# Nanobody mutations at the strand edges of a bacterial domain

A binder at this site must cover greasy side chains, satisfy backbone hydrogen-bonding groups along β-strands, and accommodate nearby positive charges. The target is a gamma-butyrobetaine hydroxylase-like N-terminal domain-containing protein from Planctomycetota. All structures and binding changes here are computational predictions, not observations.

Target sequence: MSPQPAGLSLPSPDRLQIDWSDGMRRQYPIKQLREACPCATCREKHSQPAKPADLRSLKILTNEELQPLRIVKMQPLGNYAYNIAFSDGHDTGIFTLELLRELGEQVAS

Starting nanobody: QVQLVESGGGLVQAGGSLRLSCAASGFSGKVWRMEWYRQAPGKEREGVAYIDDGGHGTRYADSVKGRFTISRDNAKNTVYLQMNSLKPEDTAVYYCNVESISVETGLNWYWGQGTQVTVSA

In silico complex, binder last:
């Protein structure tokens, strides 16, 4: 049986944490997730998909250019992935659970 | 089901104060972040302030720093916006936004219907 997420949390504004059903705990710098996005969505940024106003508004709230990139939506796709949207408007990233077990840093419980 | 109820808007003279409230209910996950946005006539919706449930704290748009204070009552799942030294430029519909997180539903955003704030000269 493949490990599944058993807990989600945001321990800091710039880090996601997933606690897995096999006891593994991993933290992900949100910048790493954005850079590791596995989709063709960087190419889709040029086509400008319809954006929720809240994604754009969040970007305005971080008007200081030093504010960390943030996750603004994270939706489960079946039992195999999350669709993760970021505060820079990138919203079509599909992160499989397999990929999420490879990224980030394992942390102590 | 998720419900957000804003209240506390109204008409006020410049220099005055208002306190907005937004009560959140019906979440199946943890309420992680609560925020205020506003939209003036003919303008795009903009962020005003946010507050998280943990150690991140608060942030404000530059246009409201020092005048507005966001706070939160976790027992009531309610976020407040204390607005002092109000200016006509603060006239807008103010929207509450809540983020929730759970393994079953992921991270999600919910919006209230808005409350009108009008600041007269």
């Amino acid at each position: 049986m493949s490990p599944q997420p058993a807990g989600l949390s945001l321990p800091s504004p710039d880090r996601l944490q997933i606690d897995w059903s096999d006891g593994m705990r991993r933290q992900y710098p949100i910048k790493q997730l954005r850079e590791a996005c596995p989709c063709a969505t960087c190419r889709e940024k040029h086509s400008q998909p319809a954006k929720p106003a809240d994604l754009r508004s969040l970007k305005i709230l971080t008007n200081e250019e030093l504010q960390p990139l943030r996750i603004v939506k994270m939706q489960p796709l079946g039992n195999y992935a999350y669709n993760i949207a970021f505060s820079d408007g990138h919203d079509t990233g599909i992160f499989t659970l397999e990929l999420l077990r490879e990224l980030g840093e394992q942390v102590a419980s | 089901q998720v419900q957000l109820v804003e209240s506390g808007g109204g008409l006020v003279q410049a220099g005055g104060s208002l306190r907005l409230s937004c009560a959140a209910s019906g979440f199946s996950g943890k309420v992680w972040r609560m925020e205020w946005y506003r939209q003036a006539p003919g303008k795009e919706r903009e962020g005003v302030a946010y507050i998280d449930d943990g150690g991140h704290g608060t942030r404000y748009a530059d246009s409201v720093k020092g005048r507005f204070t966001i706070s939160r009552d976790n027992a009531k799942n309610t976020v407040y916006l204390q607005m002092n030294s109000l200016k006509p430029e603060d006239t807008a519909v103010y929207y509450c936004n809540v983020e929730s997180i759970s393994v079953e539903t992921g991270l999600n955003w919910y919006w209230g219907q808005g409350t009108q704030v009008t600041v007269s000269a």

Numbering is sequential along each chain, rather than by an antibody scheme. Each design mutates the parent, the best nanobody so far.

## 1. Positions 103 and 106

In CDR3, valine 103 changes to isoleucine and glycine 106 to serine. Val103 lies against target Pro5, Ala6 and Gly7, while Gly106 grazes target Leu8, Met74 and Pro76. Modelled with the target, this variant appears to be a weaker binder. It has no reliable pose, and the two mutations cannot be separated.

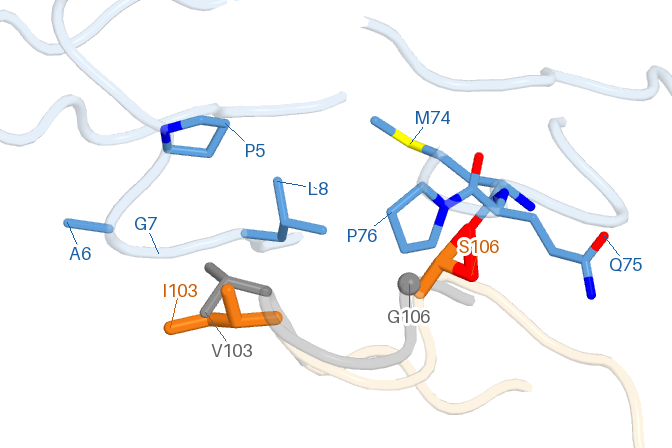
Valine 103 to isoleucine and glycine 106 to serine near target Pro5 to Leu8 and Met74 to Pro76, with old side chains gray, new ones orange and target residues blue. Only one of the repeated predictions is pictured each time, with dashes for its possible hydrogen bonds; the discussion ignores those that don't recur across predictions.

## 2. Positions 105 and 108

Threonine 105 becomes valine and asparagine 108 becomes histidine, both in CDR3. Thr105 brushes target Met74, Gln75 and Pro76, and Asn108 brushes Gln75. With these mutations, the nanobody is predicted to grip better, and it becomes the parent. Val105 keeps the same light contacts, while His108 rests on target Lys73 and hydrogen-bonds to Gln75. The ring may explain the gain, although it is not tested alone.

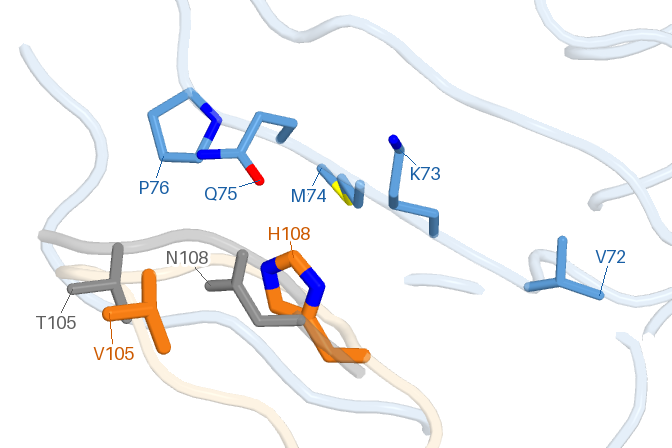
Threonine 105 to valine and asparagine 108 to histidine beside target Val72 to Pro76.

## 3. Positions 50, 102, 106 and 109

This design changes tyrosine 50 to histidine in CDR2, and serine 102 to arginine, glycine 106 to arginine and tryptophan 109 to leucine in CDR3. Tyr50 contacts target Leu66, Ser102 and Gly106 both skim target Leu8, and Trp109 covers target Arg70 and Val72. The computed result is a far looser binder than the parent. No dependable pose emerges, possibly because of added bulk or lost aromatic surface.

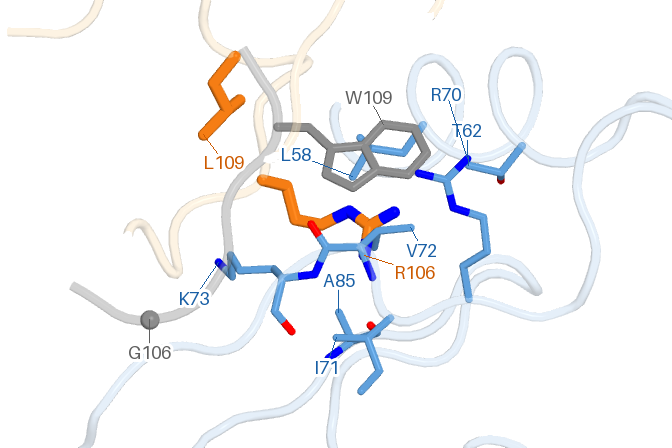
Tryptophan 109 to leucine and glycine 106 to arginine, overlaid on the parent's pose near target Arg70 to Lys73.

## 4. Positions 47 and 49

Framework glycine 47 and alanine 49 both change to lysine. Each lightly touches target Leu66, and Gly47 also grazes target Glu64. The modelled variant seems to bind more weakly. Its placement is uncertain, and two long, charged side chains may fit poorly here.

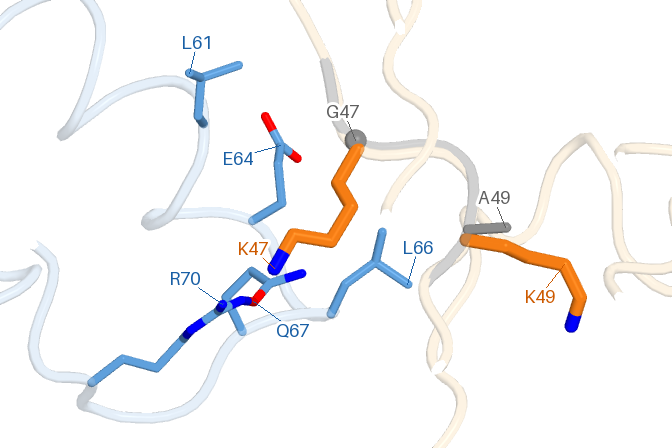
Glycine 47 and alanine 49 to lysine, overlaid on the parent's pose near target Glu64, Leu66 and Arg70.

## 5. Position 107

Leucine 107, in CDR3, becomes isoleucine. The leucine nestles against target Leu10, Ile71 and Met74 and shares a backbone hydrogen bond with Met74. With isoleucine, the predicted grip improves, and this design becomes the parent. Ile107 retains those interactions and adds target Leu8, while the pose shifts and binder Tyr50 meets target Pro13. Branching nearer the backbone probably suits both the strand pairing and this hydrophobic patch.

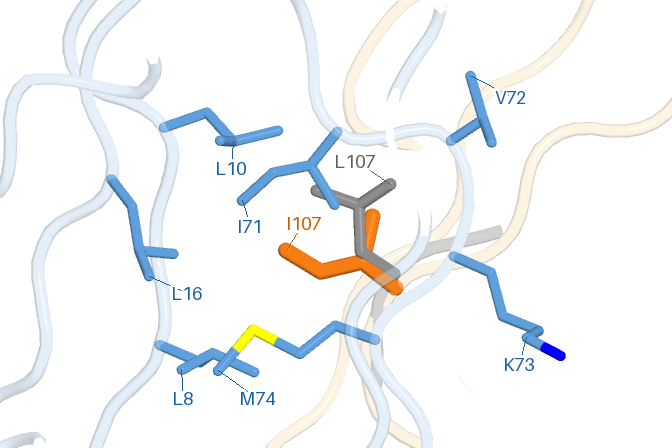
Leucine 107 to isoleucine among target Leu8, Leu10, Ile71 and Met74.

## 6. Position 108

Histidine 108, which rests on target Lys73, changes to tryptophan. The result is predicted to bind more loosely than the parent. Trp108 spans target Lys73 and Gln75, but binder Glu99 loses target Leu10 and binder Val103 loses target Gly7. The larger ring may unsettle the rest of CDR3 in this parent.

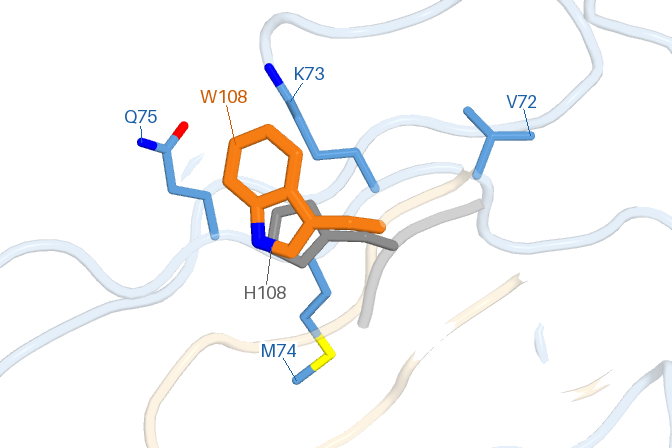
Histidine 108 to tryptophan beside target Lys73 and Gln75.

## 7. Positions 54 and 108

Glycine 54, a CDR2 residue with no lasting target contact, changes to aspartate, and histidine 108, on target Lys73, again becomes tryptophan. In the modelled complex, this variant looks weaker than the parent. Trp108 again reaches target Gln75 and Asp54 finds no partner, so the contacts do not explain the loss.

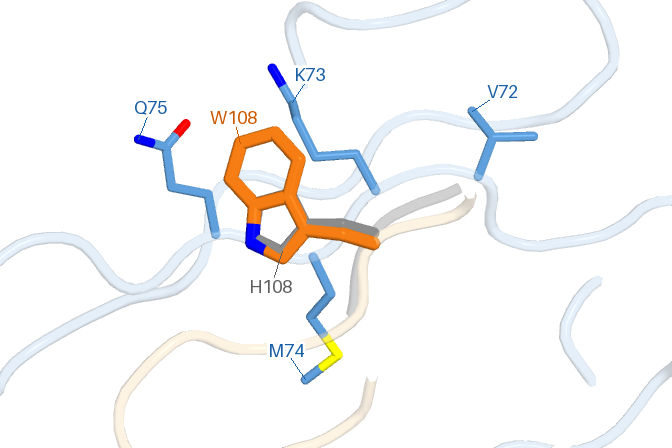
Histidine 108 to tryptophan alongside target Val72 to Gln75.

## 8. Positions 54, 99, 100 and 103

Glycine 54 to aspartate accompanies three CDR3 mutations: glutamate 99 to histidine, serine 100 to threonine and valine 103 to isoleucine. Glu99 touches target Leu10 and forms a salt bridge with target Arg70, Val103 covers target Pro5 to Gly7, and the other two make no steady contact. With all four, the nanobody is expected to grip better, and it becomes the parent.

His99 keeps Leu10 and trades the salt bridge for a hydrogen bond to the backbone of target Ile71, while Ile103 extends to target Leu8. Asp54 and Thr100 remain unengaged. Binder Arg33 leaves the like charge of target Arg70 and settles on target Ser12 and Pro13, although binder Ile107 and Trp109 lose their interactions with Ile71. Added packing and reduced repulsion may both help, but no single mutation can be credited.

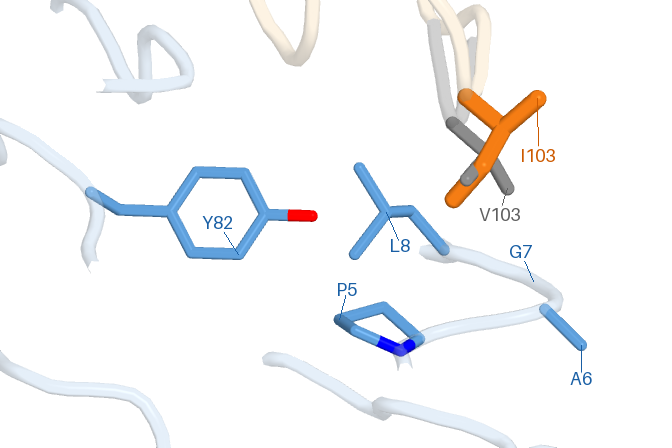
Valine 103 to isoleucine near target Pro5 to Leu8 and Tyr82.

## 9. Positions 99, 104, 108 and 109

Within CDR3, histidine 99 becomes phenylalanine, glutamate 104 tryptophan, histidine 108 valine and tryptophan 109 tyrosine. On the target, His99 engages Leu10 and Ile71, Glu104 grazes Pro76, His108 meets Lys73, and Trp109 covers Ile60, Arg70 and Val72. The outcome is a much looser predicted binder, with no trustworthy pose. Phenylalanine cannot make histidine's hydrogen bond, which is one possible cause among several.

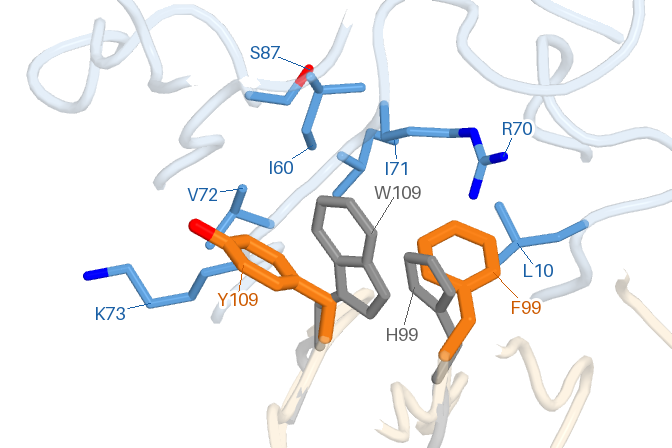
Tryptophan 109 to tyrosine and histidine 99 to phenylalanine, overlaid on the parent's pose near target Leu10 and Arg70 to Val72.

## 10. Positions 46, 50, 103 and 106

The mutations are framework glutamate 46 to asparagine, tyrosine 50 to serine, isoleucine 103 to valine and glycine 106 to isoleucine. Glu46 has no steady partner, Tyr50 contacts target Pro13, Ile103 covers target Pro5 to Leu8, and Gly106 skims target Leu8, Met74 and Pro76. As modelled, the variant appears far weaker. It finds no convincing pose, perhaps because two packing side chains shrink while the glycine site gains bulk.

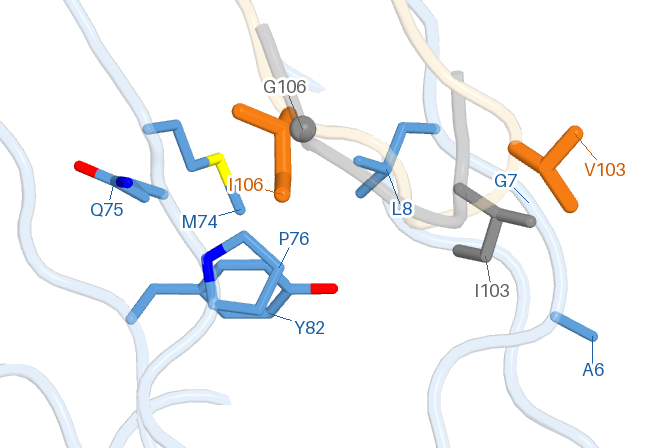
Isoleucine 103 to valine and glycine 106 to isoleucine, overlaid on the parent's pose near target Leu8, Met74 and Pro76.

## 11. Position 107

Isoleucine 107, lying against target Leu10 and Met74, reverts to leucine. With this mutation, the computed grip is far worse. Leu107 keeps Leu10 and the backbone bond to Met74, but packs against target Ile71 instead of Met74, and binder His99 loses its hydrogen bond to Ile71. As in design 5, shape seems to matter between equally sized hydrophobic side chains.

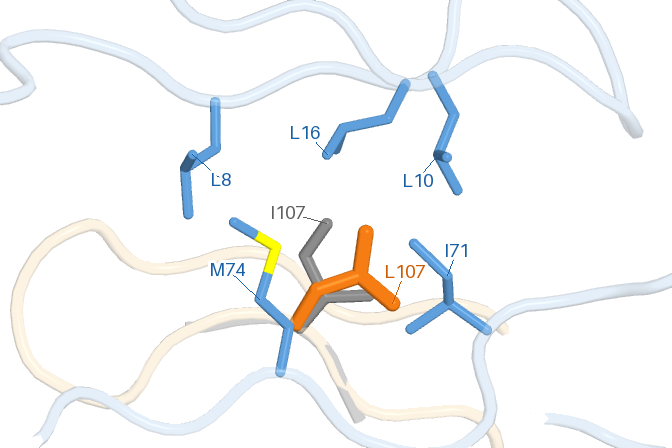
Isoleucine 107 to leucine among target Leu8, Leu10, Ile71 and Met74.

## 12. Position 108

Histidine 108, against target Lys73, changes to glutamate. The resulting nanobody is predicted to bind far more loosely. Glu108 only grazes target Val72 and Lys73, forming no salt bridge. Binder Trp32, Arg33 and His99 lose packing on target Ser9, Ser12 and Leu10, respectively, and Arg33 again approaches target Arg70. Opposite charge apparently cannot replace a ring lying along the lysine.

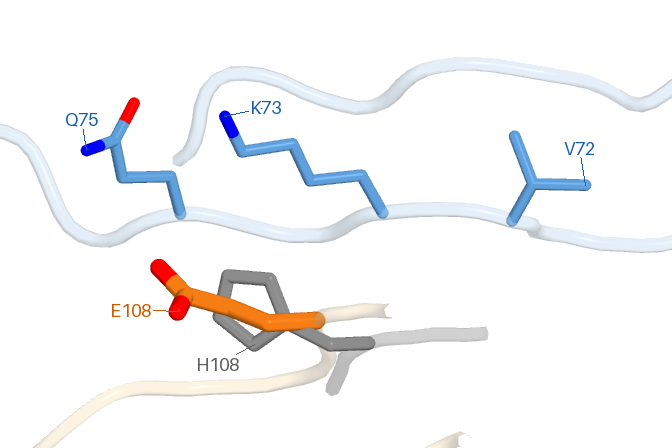
Histidine 108 to glutamate beside target Val72, Lys73 and Gln75.

## 13. Positions 102 and 106

Serine 102 becomes glycine and glycine 106 becomes alanine. Both brush target Leu8, and Gly106 also skims target Met74 and Pro76. The modelled variant seems a much weaker binder, and its pose is unresolved. Altered loop geometry is a plausible cause, since the one glycine in this stretch has moved.

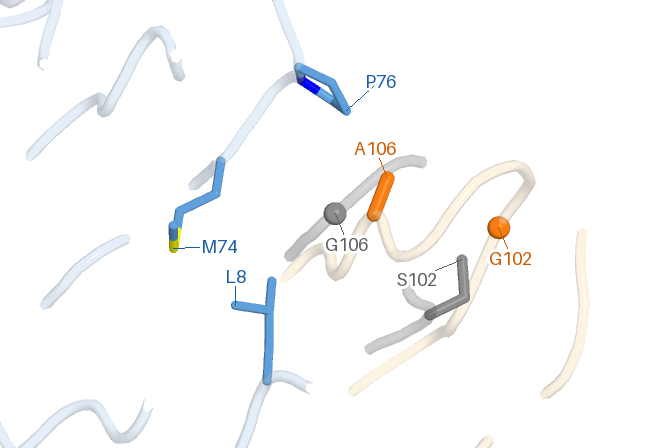
Serine 102 to glycine and glycine 106 to alanine near target Leu8, Met74 and Pro76.

## 14. Positions 47 and 50

Glycine 47, now without steady target contact, changes to glutamate, and tyrosine 50, resting on target Pro13, changes to serine. With this pair, the predicted grip worsens. Neither new residue engages the target. Losing the aromatic ring against proline is a likely reason, though the glutamate may contribute.

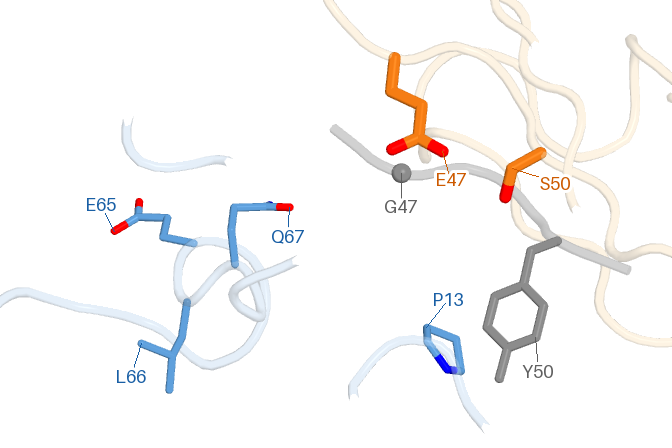
Glycine 47 to glutamate and tyrosine 50 to serine near target Pro13 and Leu66.

## 15. Positions 104 and 108

Glutamate 104, which grazes target Pro76, becomes glutamine, and histidine 108, on target Lys73, becomes tryptophan. The result is computed to bind more tightly and becomes the parent. Gln104 still only brushes Pro76, while Trp108 covers target Lys73 and Gln75. It makes those same contacts in designs 6 and 7, so the different outcome may reflect the neutral residue at 104 or the mutations inherited from design 8.

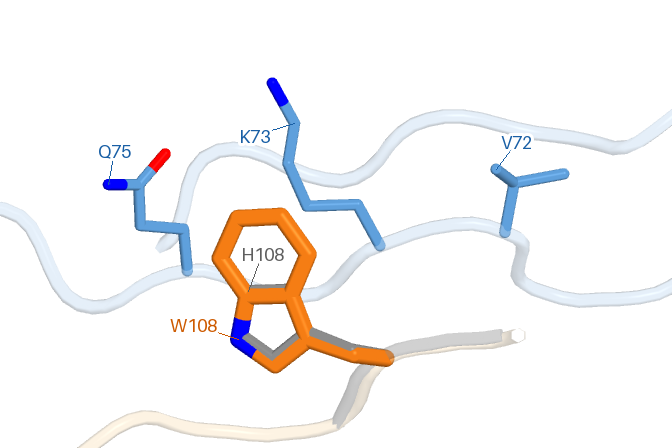
Histidine 108 to tryptophan next to target Val72, Lys73 and Gln75.

## 16. Position 106

Glycine 106, close to target Leu8, Met74 and Pro76, changes to arginine. Modelled with the target, the variant appears far weaker and cannot be placed reliably. Every design that replaces this glycine lacks a credible pose, although only arginine is tested alone. The position may have little room or need a backbone conformation that favors glycine.

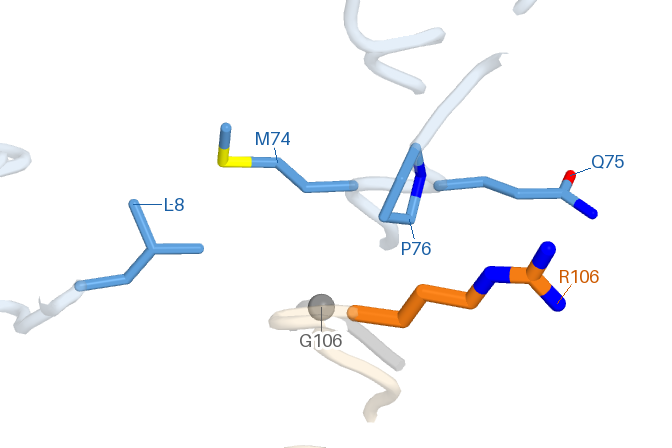
Glycine 106 to arginine near target Leu8 and Met74 to Pro76.

## What the target wants

Design 15 is the best overall, carrying the mutations of designs 2, 5 and 8 forward. It has a confidently modelled interface and is predicted to bind far better than the starting nanobody.

Final nanobody: QVQLVESGGGLVQAGGSLRLSCAASGFSGKVWRMEWYRQAPGKEREGVAYIDDDGHGTRYADSVKGRFTISRDNAKNTVYLQMNSLKPEDTAVYYCNVHTISIQVGIWWYWGQGTQVTVSA

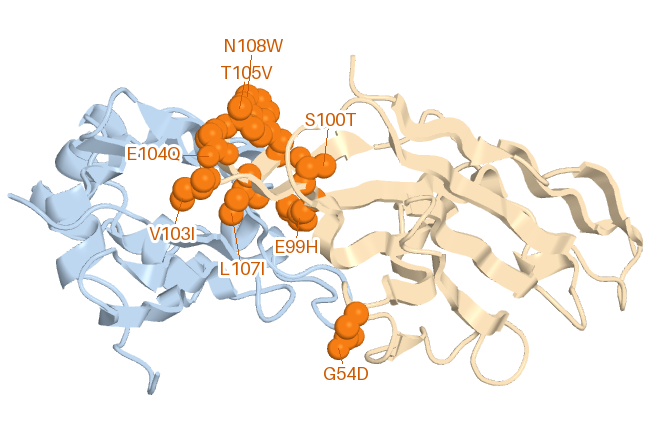
The final complex, with the target pale blue, the binder pale orange and side chains that differ from the start as orange spheres.

The predictions favor a CDR3 that pairs with the target backbone, through binder residue 107 at Met74 and 109 at Val72. Isoleucines at binder positions 101, 103 and 107 cover the target's Pro5 to Leu10 stretch and Met74, with the clearest evidence at 107. Rings suit the neighboring positions: binder His99 bonds to target Ile71, Trp109 covers target Arg70 and Val72, and position 108 takes histidine or, depending on context, tryptophan against target Lys73.

Outside CDR3, binder Trp32 and Arg33 hydrogen-bond to the backbone of target Leu10, Glu35 and Tyr37 engage target Arg70, and Tyr50 supplies an aromatic surface for target Pro13 and Leu66. The predictions favor keeping glycine at binder position 106 and avoiding leucine at 107 and glutamate at 108. Less directly, they argue against shrinking Tyr50 or Trp109, or adding charged side chains at framework positions 47 and 49.